Designing a minibinder for gas vesicle protein GvpO

The target is gas vesicle protein GvpO from Bacillaceae.

Target sequence: MKTEEIISTTKDYFREYLAPVHRITAITSRGKNWEVGVEVIEEKEYMKRYGRDQLIGTYLVRLDEDLEVTSFERTSLRKRTSTSIHGEEEAE

Starting binder sequence: SKELIKRLTTRVIMEMAAGNPGFEGPVDVKDMKKRHKRYVKKYGGLKAFVYRVARSLTKKEYPNLSDKEVDKLAKEVAEELEPVLKKLLQ

In silico complex, binder last:
Amino acid sequence: MKTEEIISTTKDYFREYLAPVHRITAITSRGKNWEVGVEVIEEKEYMKRYGRDQLIGTYLVRLDEDLEVTSFERTSLRKRTSTSIHGEEEAE
Amino acid sequence: SKELIKRLTTRVIMEMAAGNPGFEGPVDVKDMKKRHKRYVKKYGGLKAFVYRVARSLTKKEYPNLSDKEVDKLAKEVAEELEPVLKKLLQ
Repeated sequence: MKTEEIISTTKDYFREYLAPVHRITAITSRGKNWEVGVEVIEEKEYMKRYGRDQLIGTYLVRLDEDLEVTSFERTSLRKRTSTSIHGEEEAE
Repeated sequence: SKELIKRLTTRVIMEMAAGNPGFEGPVDVKDMKKRHKRYVKKYGGLKAFVYRVARSLTKKEYPNLSDKEVDKLAKEVAEELEPVLKKLLQ
């Protein structure tokens, strides 16, 4: 099915060339093309080590009618709420 | 360590594909491939290009490491990433 192929292609692209997908948030048909909403937990291990908030990156990914990724854009980068203090490299 | 190499490798992939964490606007995959091919030519090879990016990022992420430590990590990251990015640029 198209939806399953879109999800699989997007997850594979992110796993290989960006960062593993946390979840797919939307799949939208745009004529013959597709737009896919993706969330990624960015730098999770890095943020833990330095005491910084975990970051969530939201991406808009475009696929053509052959389901090839043609573009991607990080549309937001936000912190989760945290009381932790900054790590050594950023605390001074 | 192997864990640090994997973490830096992931960061380099993201830096090369999407730019820095504060980047704006869409990344066109075709244009990205063209940019990377130009840099590969400029620096004399894919491994050399990857090494340069990895070195810069390692210095940024770990400013307390000596130049020798940075160079060693960047070389190891470049070795890890070259096969992956070779496929991407085909």

Every structure and binding effect described here is a computer prediction, not a measurement.

The first candidate changes binder Arg11 to Gln, Ile13 to Met and Met32 to Gln. Relative to the starting design, these edits weaken the predicted association with the target. Two lie in helix 1 and the third in helix 2, but neither design can be placed reliably on GvpO, so contacts offer no explanation. The starting design remains the reference, the best design so far and the basis for the next candidate.

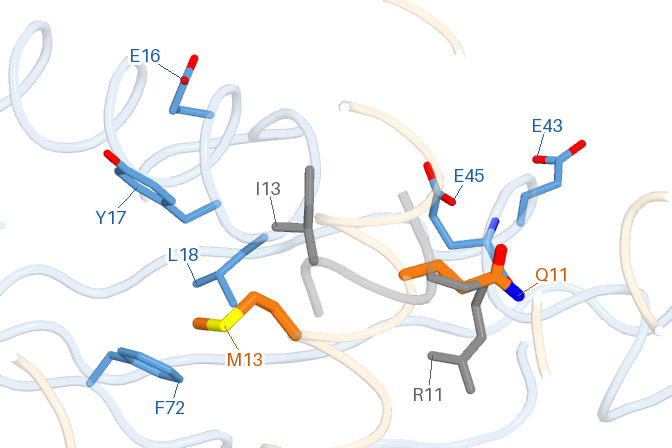
Ile13 to Met and Arg11 to Gln, with old side chains in gray, new ones in orange, and target residues including Tyr17, Leu18 and Glu45 in blue. Only one of the repeated predictions is pictured each time, with dashes for its possible hydrogen bonds; the text follows the consensus of the predictions, so the two can differ.

With Gly22 to Tyr and Lys60 to Arg, the binder's predicted affinity rises sharply. The complex now has a well-defined arrangement, in which Tyr22, in a binder loop, makes a backbone hydrogen bond to target Arg74. Arg60, in helix 3, has no stable contact with the target. That makes the loop edit the likelier contributor, perhaps because replacing glycine restrains the backbone, though neither edit is tested alone. Both enter the reference.

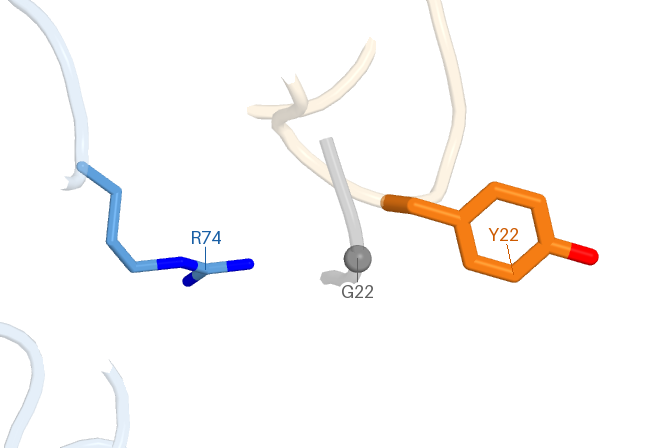
Gly22 to Tyr beside target Arg74.

Binding is next examined for Met32 to Gln with Lys47 to Glu, and the result is a predicted loss relative to the reference. Either residue at position 32 only grazes target Tyr13 and Phe72, and position 47, in helix 3, makes no lasting contact. The cost may be indirect, since binder Val29 stops packing against target Phe72 and binder Val84 against target Tyr17.

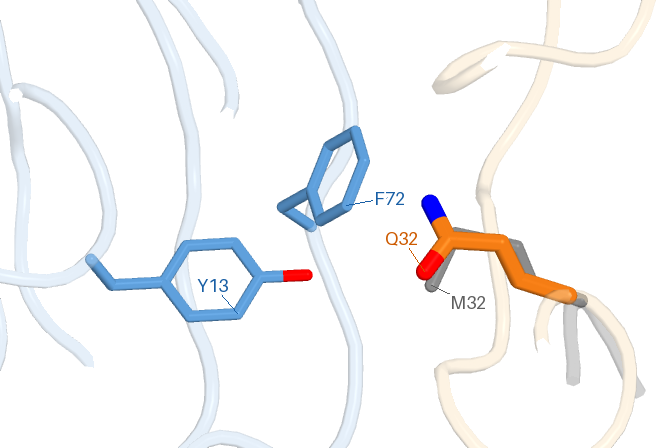
Met32 to Gln near target Tyr13 and Phe72.

Relative to the reference, Arg7 to Met with Glu61 to Asp greatly weakens the modelled association. Arg7, in helix 1, lies against target Glu45 and forms a salt bridge with it, which neutral methionine cannot do. Glu61, in helix 3, has no regular partner at this stage. The missing charge pair is a plausible reason why the candidate has no reliable placement, but the two edits cannot be separated.

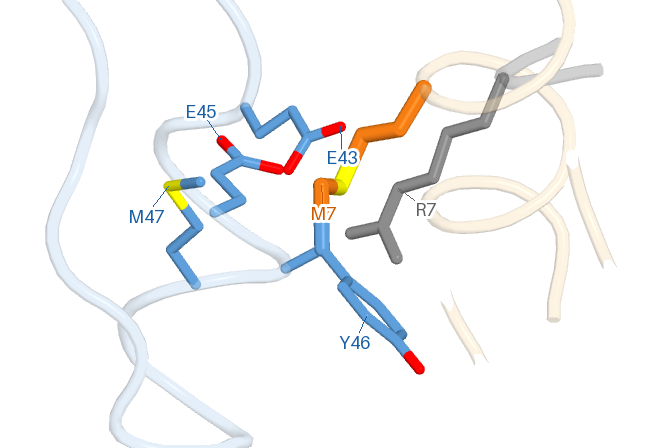
Arg7 to Met with target Glu43, Glu45, Tyr46 and Met47.

With Arg11 to Lys alone, predicted affinity falls steeply. In the reference, this helix 1 arginine hydrogen bonds to target Tyr46, whereas the lysine candidate finds no clear binding position. Positive charge alone seems insufficient here. Arginine reaches farther, and its flat guanidinium group offers more ways to donate hydrogen bonds.

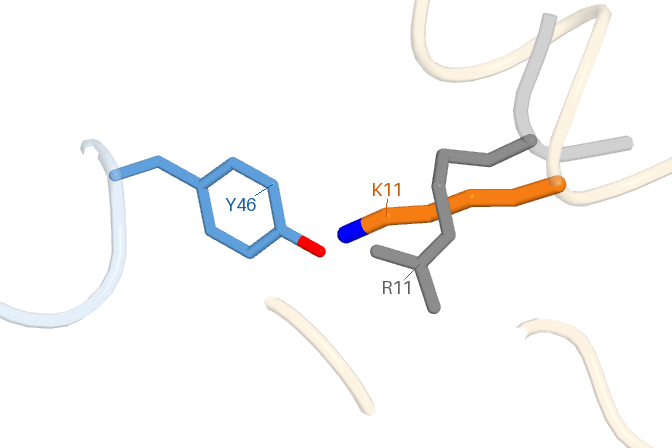
Arg11 to Lys, overlaid on the reference pose, beside target Tyr46.

For Ile13 to Leu, the computed result is a large loss of binding. Ile13, in helix 1, rests against target Tyr17, and with leucine the binder's placement becomes uncertain. The two side chains have the same size but branch at different carbons, which suggests that shape matters in this version of the binder.

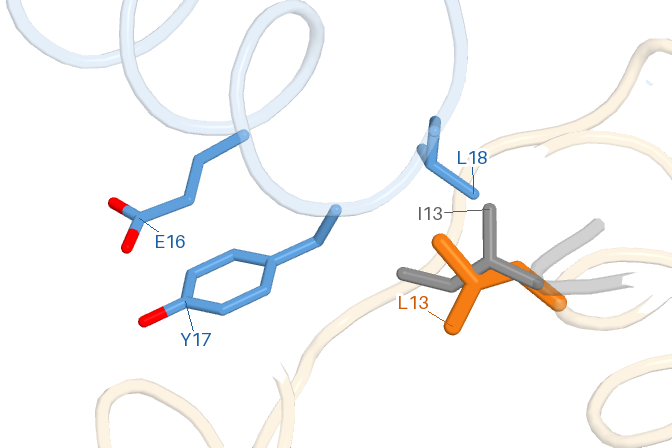
Ile13 to Leu, overlaid on the reference pose, with target Glu16, Tyr17 and Leu18.

Relative to the reference, the loop edits Phe23 to Pro, Gly25 to Glu and Pro26 to Arg weaken the predicted association. Binder Phe23 packs against target Tyr59, Phe72 and Arg74, while proline offers a main-chain hydrogen bond to Arg74 instead. Binder Tyr22 gains packing with that arginine, but binder Ala17 loses target Phe72. Position 25 stays marginal.

Where binder Pro26 simply rests on target Glu73, Arg26 adds a salt bridge to it and reaches target Ser71 and Arg62, bringing two positive charges together. The new contacts probably cannot repay that repulsion and the lost aromatic packing.

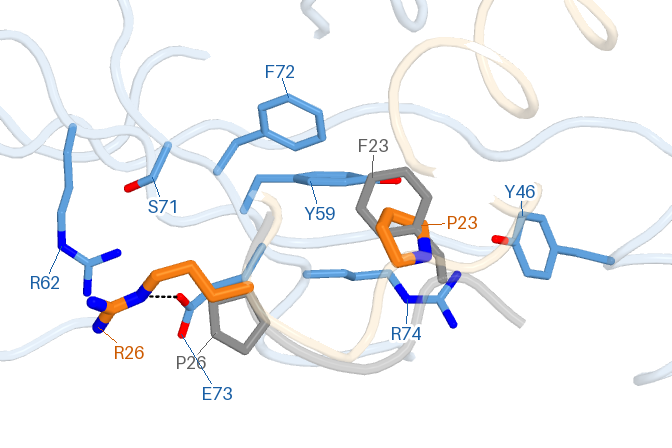
Pro26 to Arg and Phe23 to Pro among target residues including Tyr59, Arg62, Phe72, Glu73 and Arg74.

With Glu15 to Thr, Met32 to Gln and Leu88 to Phe, predicted affinity rises. In helix 4, Leu88 contacts target Tyr17, and the larger phenylalanine reaches target Tyr13 as well. Position 15, in helix 1, has no settled contact, and position 32 still only brushes the target. An aromatic ring against two tyrosines is an appealing explanation, although that edit is not isolated. All three edits are carried forward.

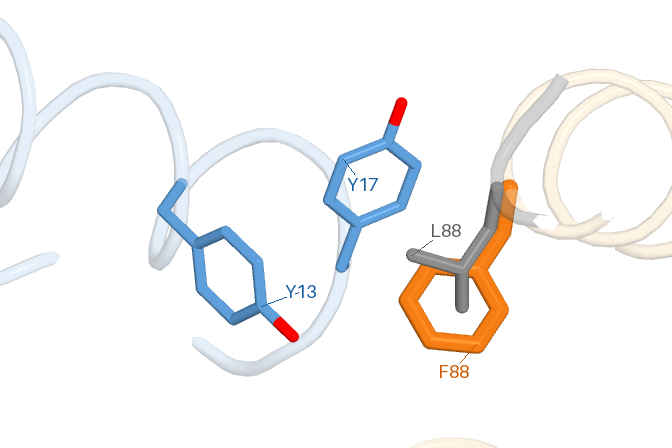
Leu88 to Phe beside target Tyr13 and Tyr17.

Binding is examined for Ile13 to Leu on this updated reference, and the result is a large predicted loss. This time the contacts can be compared. Isoleucine touches both target Tyr17 and Leu18, while leucine keeps only Tyr17. Binder Met14 gains a contact with target Ala19, apparently too little to compensate in this setting.

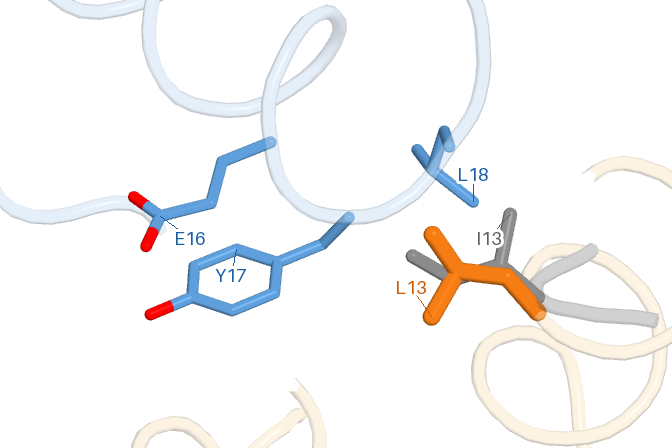
Ile13 to Leu with target Glu16, Tyr17 and Leu18.

Relative to the reference, Thr9 to Lys strengthens the predicted association. Neither residue at this helix 1 position makes a persistent target contact. Elsewhere, binder Glu61 comes to rest against target Glu45, and binder Phe88 loses its contact with target Tyr13. These shifts do not readily explain the gain. Lys9 joins the reference.

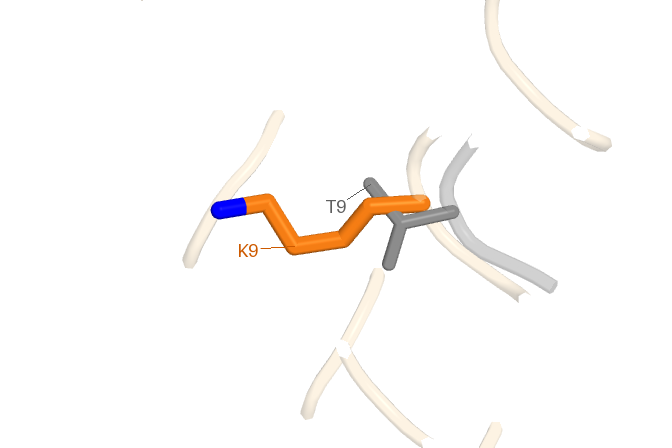
Thr9 to Lys, with no target residue close enough to be drawn.

With Phe23 to Tyr, Pro26 to Arg and Val29 to Asn, modelled affinity drops sharply, and no dependable complex emerges. Val29, in helix 2, normally packs against target Val69, Thr70 and Phe72 and shares a main-chain hydrogen bond with Thr70. Polar asparagine probably suits that largely nonpolar patch poorly. The loop edits could also contribute, by adding a hydroxyl to the well-packed Phe23 ring and removing the rigid proline beside target Glu73.

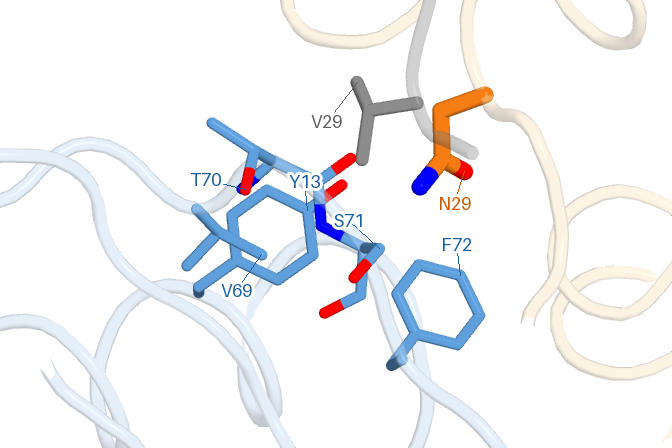
Val29 to Asn, overlaid on the reference pose, with target residues including Val69, Thr70 and Phe72.

For Thr58 to Ile, the predicted result is a large loss of binding. This helix 3 position has no stable target contact before or after. However, binder Tyr22 loses its hydrogen bond to target Arg74, and binder Arg7 replaces Glu61 in packing against target Glu45. Exchanging a hydroxyl for more hydrocarbon may alter the binder's own packing and so shift the interface.

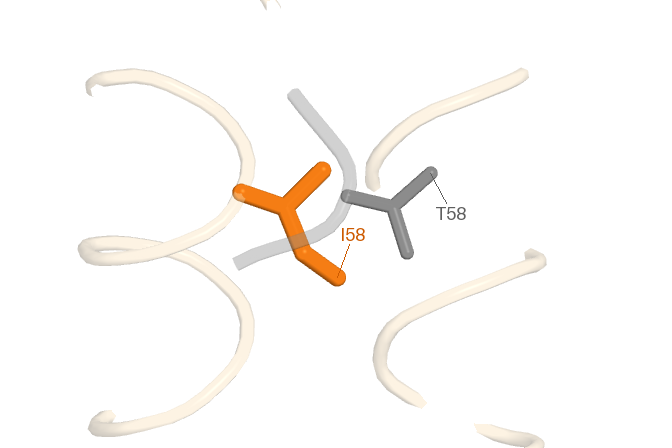
Thr58 to Ile, with no target residue near enough to show.

Relative to the reference, Asp28 to Tyr with Val84 to Ala greatly weakens the computed association. In the reference, loop residue Asp28 only skims target Thr70 and Ser71, and Val84, in helix 4, lightly touches target Glu16 and Tyr17. The candidate cannot be positioned with confidence, and such faint contacts do not explain so large an effect.

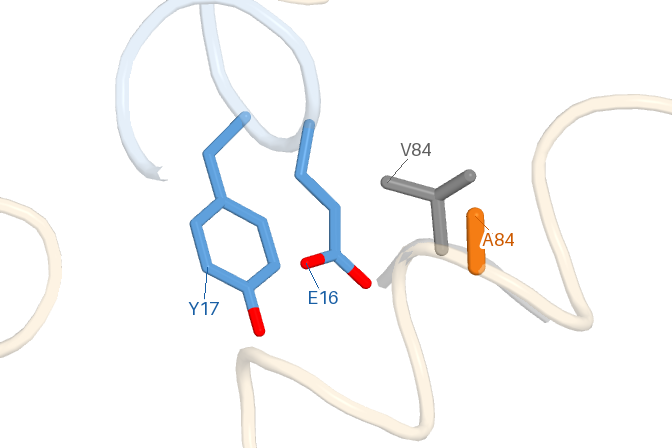
Val84 to Ala, overlaid on the reference pose, near target Glu16 and Tyr17.

With Arg11 to Phe and Phe88 to Leu, expected affinity falls far below that of the reference. By now binder Arg11 forms a salt bridge with target Glu45, and binder Phe88 lies on target Tyr17. The candidate has no clear binding mode. Earlier designs form a defined complex with Leu88, so suspicion falls more on the loss of arginine beside an acidic loop.

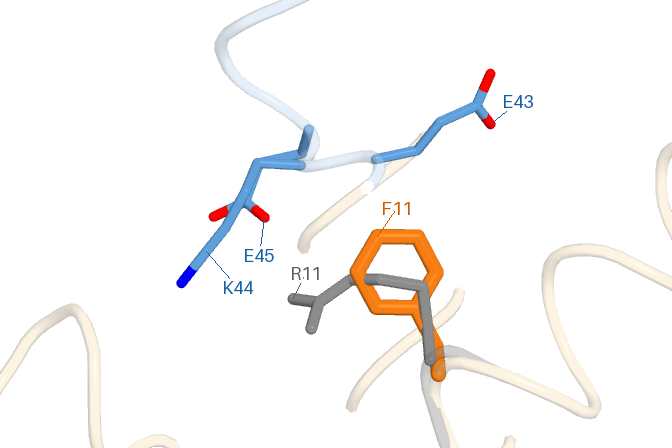
Arg11 to Phe, overlaid on the reference pose, with target Glu43, Lys44 and Glu45.

Binding is examined for Arg7 to Tyr, Asp28 to Glu and Lys87 to Leu together, and the result is a large predicted loss. In the reference, binder Arg7 pairs with target Glu43, despite the nearby positive charges of target Lys48 and Arg52. Lys87, in helix 4, packs against target Glu16 and pairs with its charge. Removing both salt bridges may be why the candidate has no settled position, while the edit at 28 at least preserves charge.

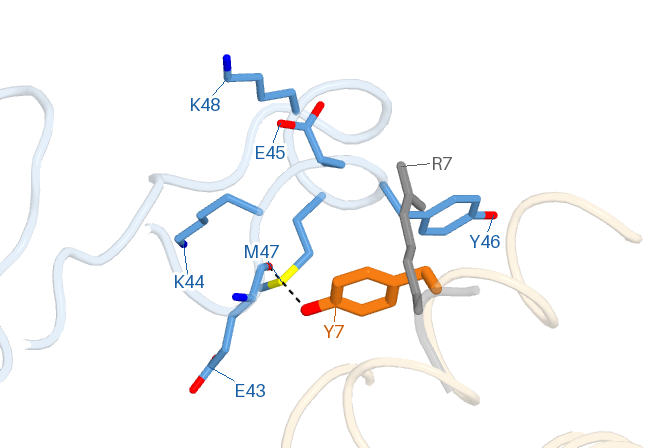
Arg7 to Tyr alongside target residues Glu43 through Lys48.

Relative to the reference, Met14 to Phe, Glu61 to Asn and Lys87 to Tyr severely weaken the predicted association, leaving the complex poorly defined. Flexible Met14, in helix 1, fits against target Leu18 and Tyr59, where a rigid ring may not. Tyr87 cannot keep the salt bridge to target Glu16. Asn61 should remove a repulsion with target Glu45, but any benefit is outweighed.

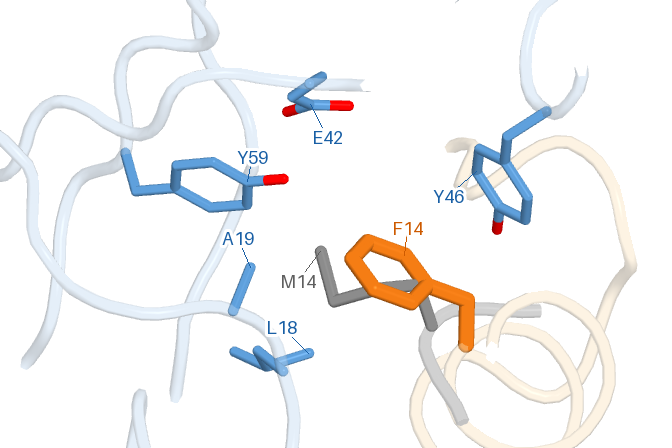
Met14 to Phe with target residues including Leu18, Ala19 and Tyr59.

With Pro26 to Lys, Gln32 to Tyr and Glu61 to Asn, predicted affinity falls sharply. The charges look sensible, with lysine next to target Glu73 and one less acid next to target Glu45, yet the binder has no trustworthy placement. Losing proline's rigidity or adding bulk near target Tyr13 and Phe72 could be responsible, but the cause is unresolved.

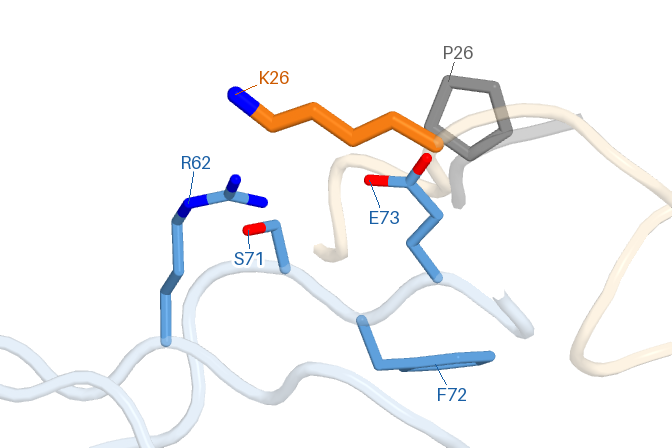
Pro26 to Lys with target Arg62, Ser71, Phe72 and Glu73.

For Val27 to Ile, Glu61 to Gln and Tyr62 to Trp, the computed result is a large loss of binding. Loop residue 27 keeps its packing and main-chain hydrogen bond with target Phe72, and loop residue 62 has no steady partner either way. Position 61 trades packing on target Glu45 for a glancing contact with Glu43. Perhaps more importantly, binder Tyr22 loses its bond to target Arg74, and binder Phe23 comes off target Phe72.

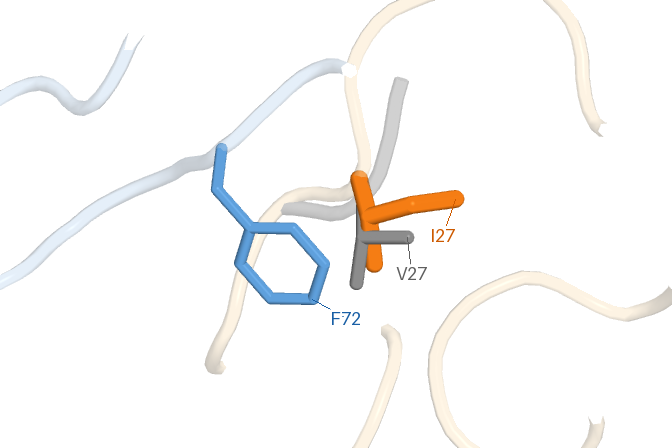
Val27 to Ile beside target Phe72.

Relative to the reference, Ile13 to Leu, Arg52 to Tyr and Glu79 to Lys strengthen the predicted association. Leu13 again keeps target Tyr17 and gives up Leu18, while binder Thr10 gains packing against target Ala19. Positions 52 and 79, in helices 3 and 4, make no lasting target contact before or after. Since Leu13 alone is twice strongly unfavorable, its companions presumably offset or change its effect, though the contacts do not show how. All three edits are kept.

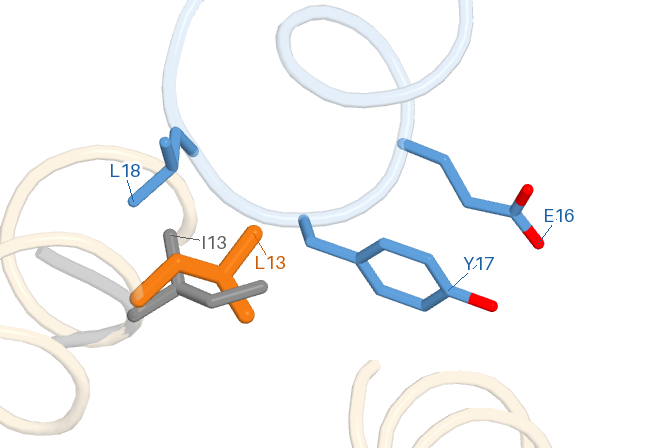
Ile13 to Leu near target Glu16, Tyr17 and Leu18.

This last candidate is the best overall, with a confidently modelled interface and far better predicted binding than the start. It carries Thr9 to Lys, Ile13 to Leu, Glu15 to Thr, Gly22 to Tyr, Met32 to Gln, Arg52 to Tyr, Lys60 to Arg, Glu79 to Lys and Leu88 to Phe.

Final binder sequence: SKELIKRLKTRVLMTMAAGNPYFEGPVDVKDQKKRHKRYVKKYGGLKAFVYYVARSLTKREYPNLSDKEVDKLAKEVAKELEPVLKKFLQ

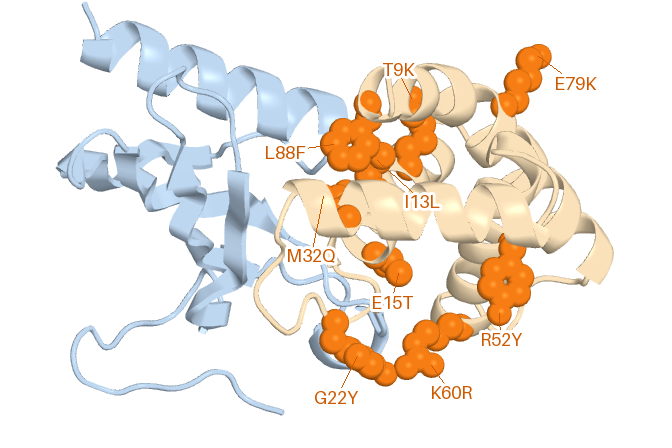
The final complex, with the target in pale blue, the binder in pale orange, and side chains that differ from the start as orange spheres.

The predictions favor a binder that follows the target strand from Thr70 to Arg74, making backbone hydrogen bonds through binder Tyr22, Val27 and Val29. Nonpolar side chains accompany those bonds: binder Ala17, Phe23, Val27 and Val29 gather around target Phe72, and binder Pro26 rests on target Glu73. Nearby, they favor methionine at binder position 14 against target Leu18 and Tyr59, and threonine at 10 against target Ala19. Target Tyr17 is covered by a branched aliphatic residue at 13, valine at 84 and an aromatic ring at 88, which also reaches target Tyr13.

They also favor positive charges facing the target's acids, with binder Arg7 at target Glu43 and binder Lys87 at target Glu16. Binder Arg11 and Thr58 are worth keeping even without a steady contact in the final complex, since a single edit at either is costly. The changes to avoid, mostly judged from combined edits, are neutralizing those basic residues, putting a polar side chain at 29, and replacing Phe23 or Pro26. At position 13, the predictions prefer isoleucine when nothing else changes, and leucine comes out ahead only in the company of Tyr52 and Lys79.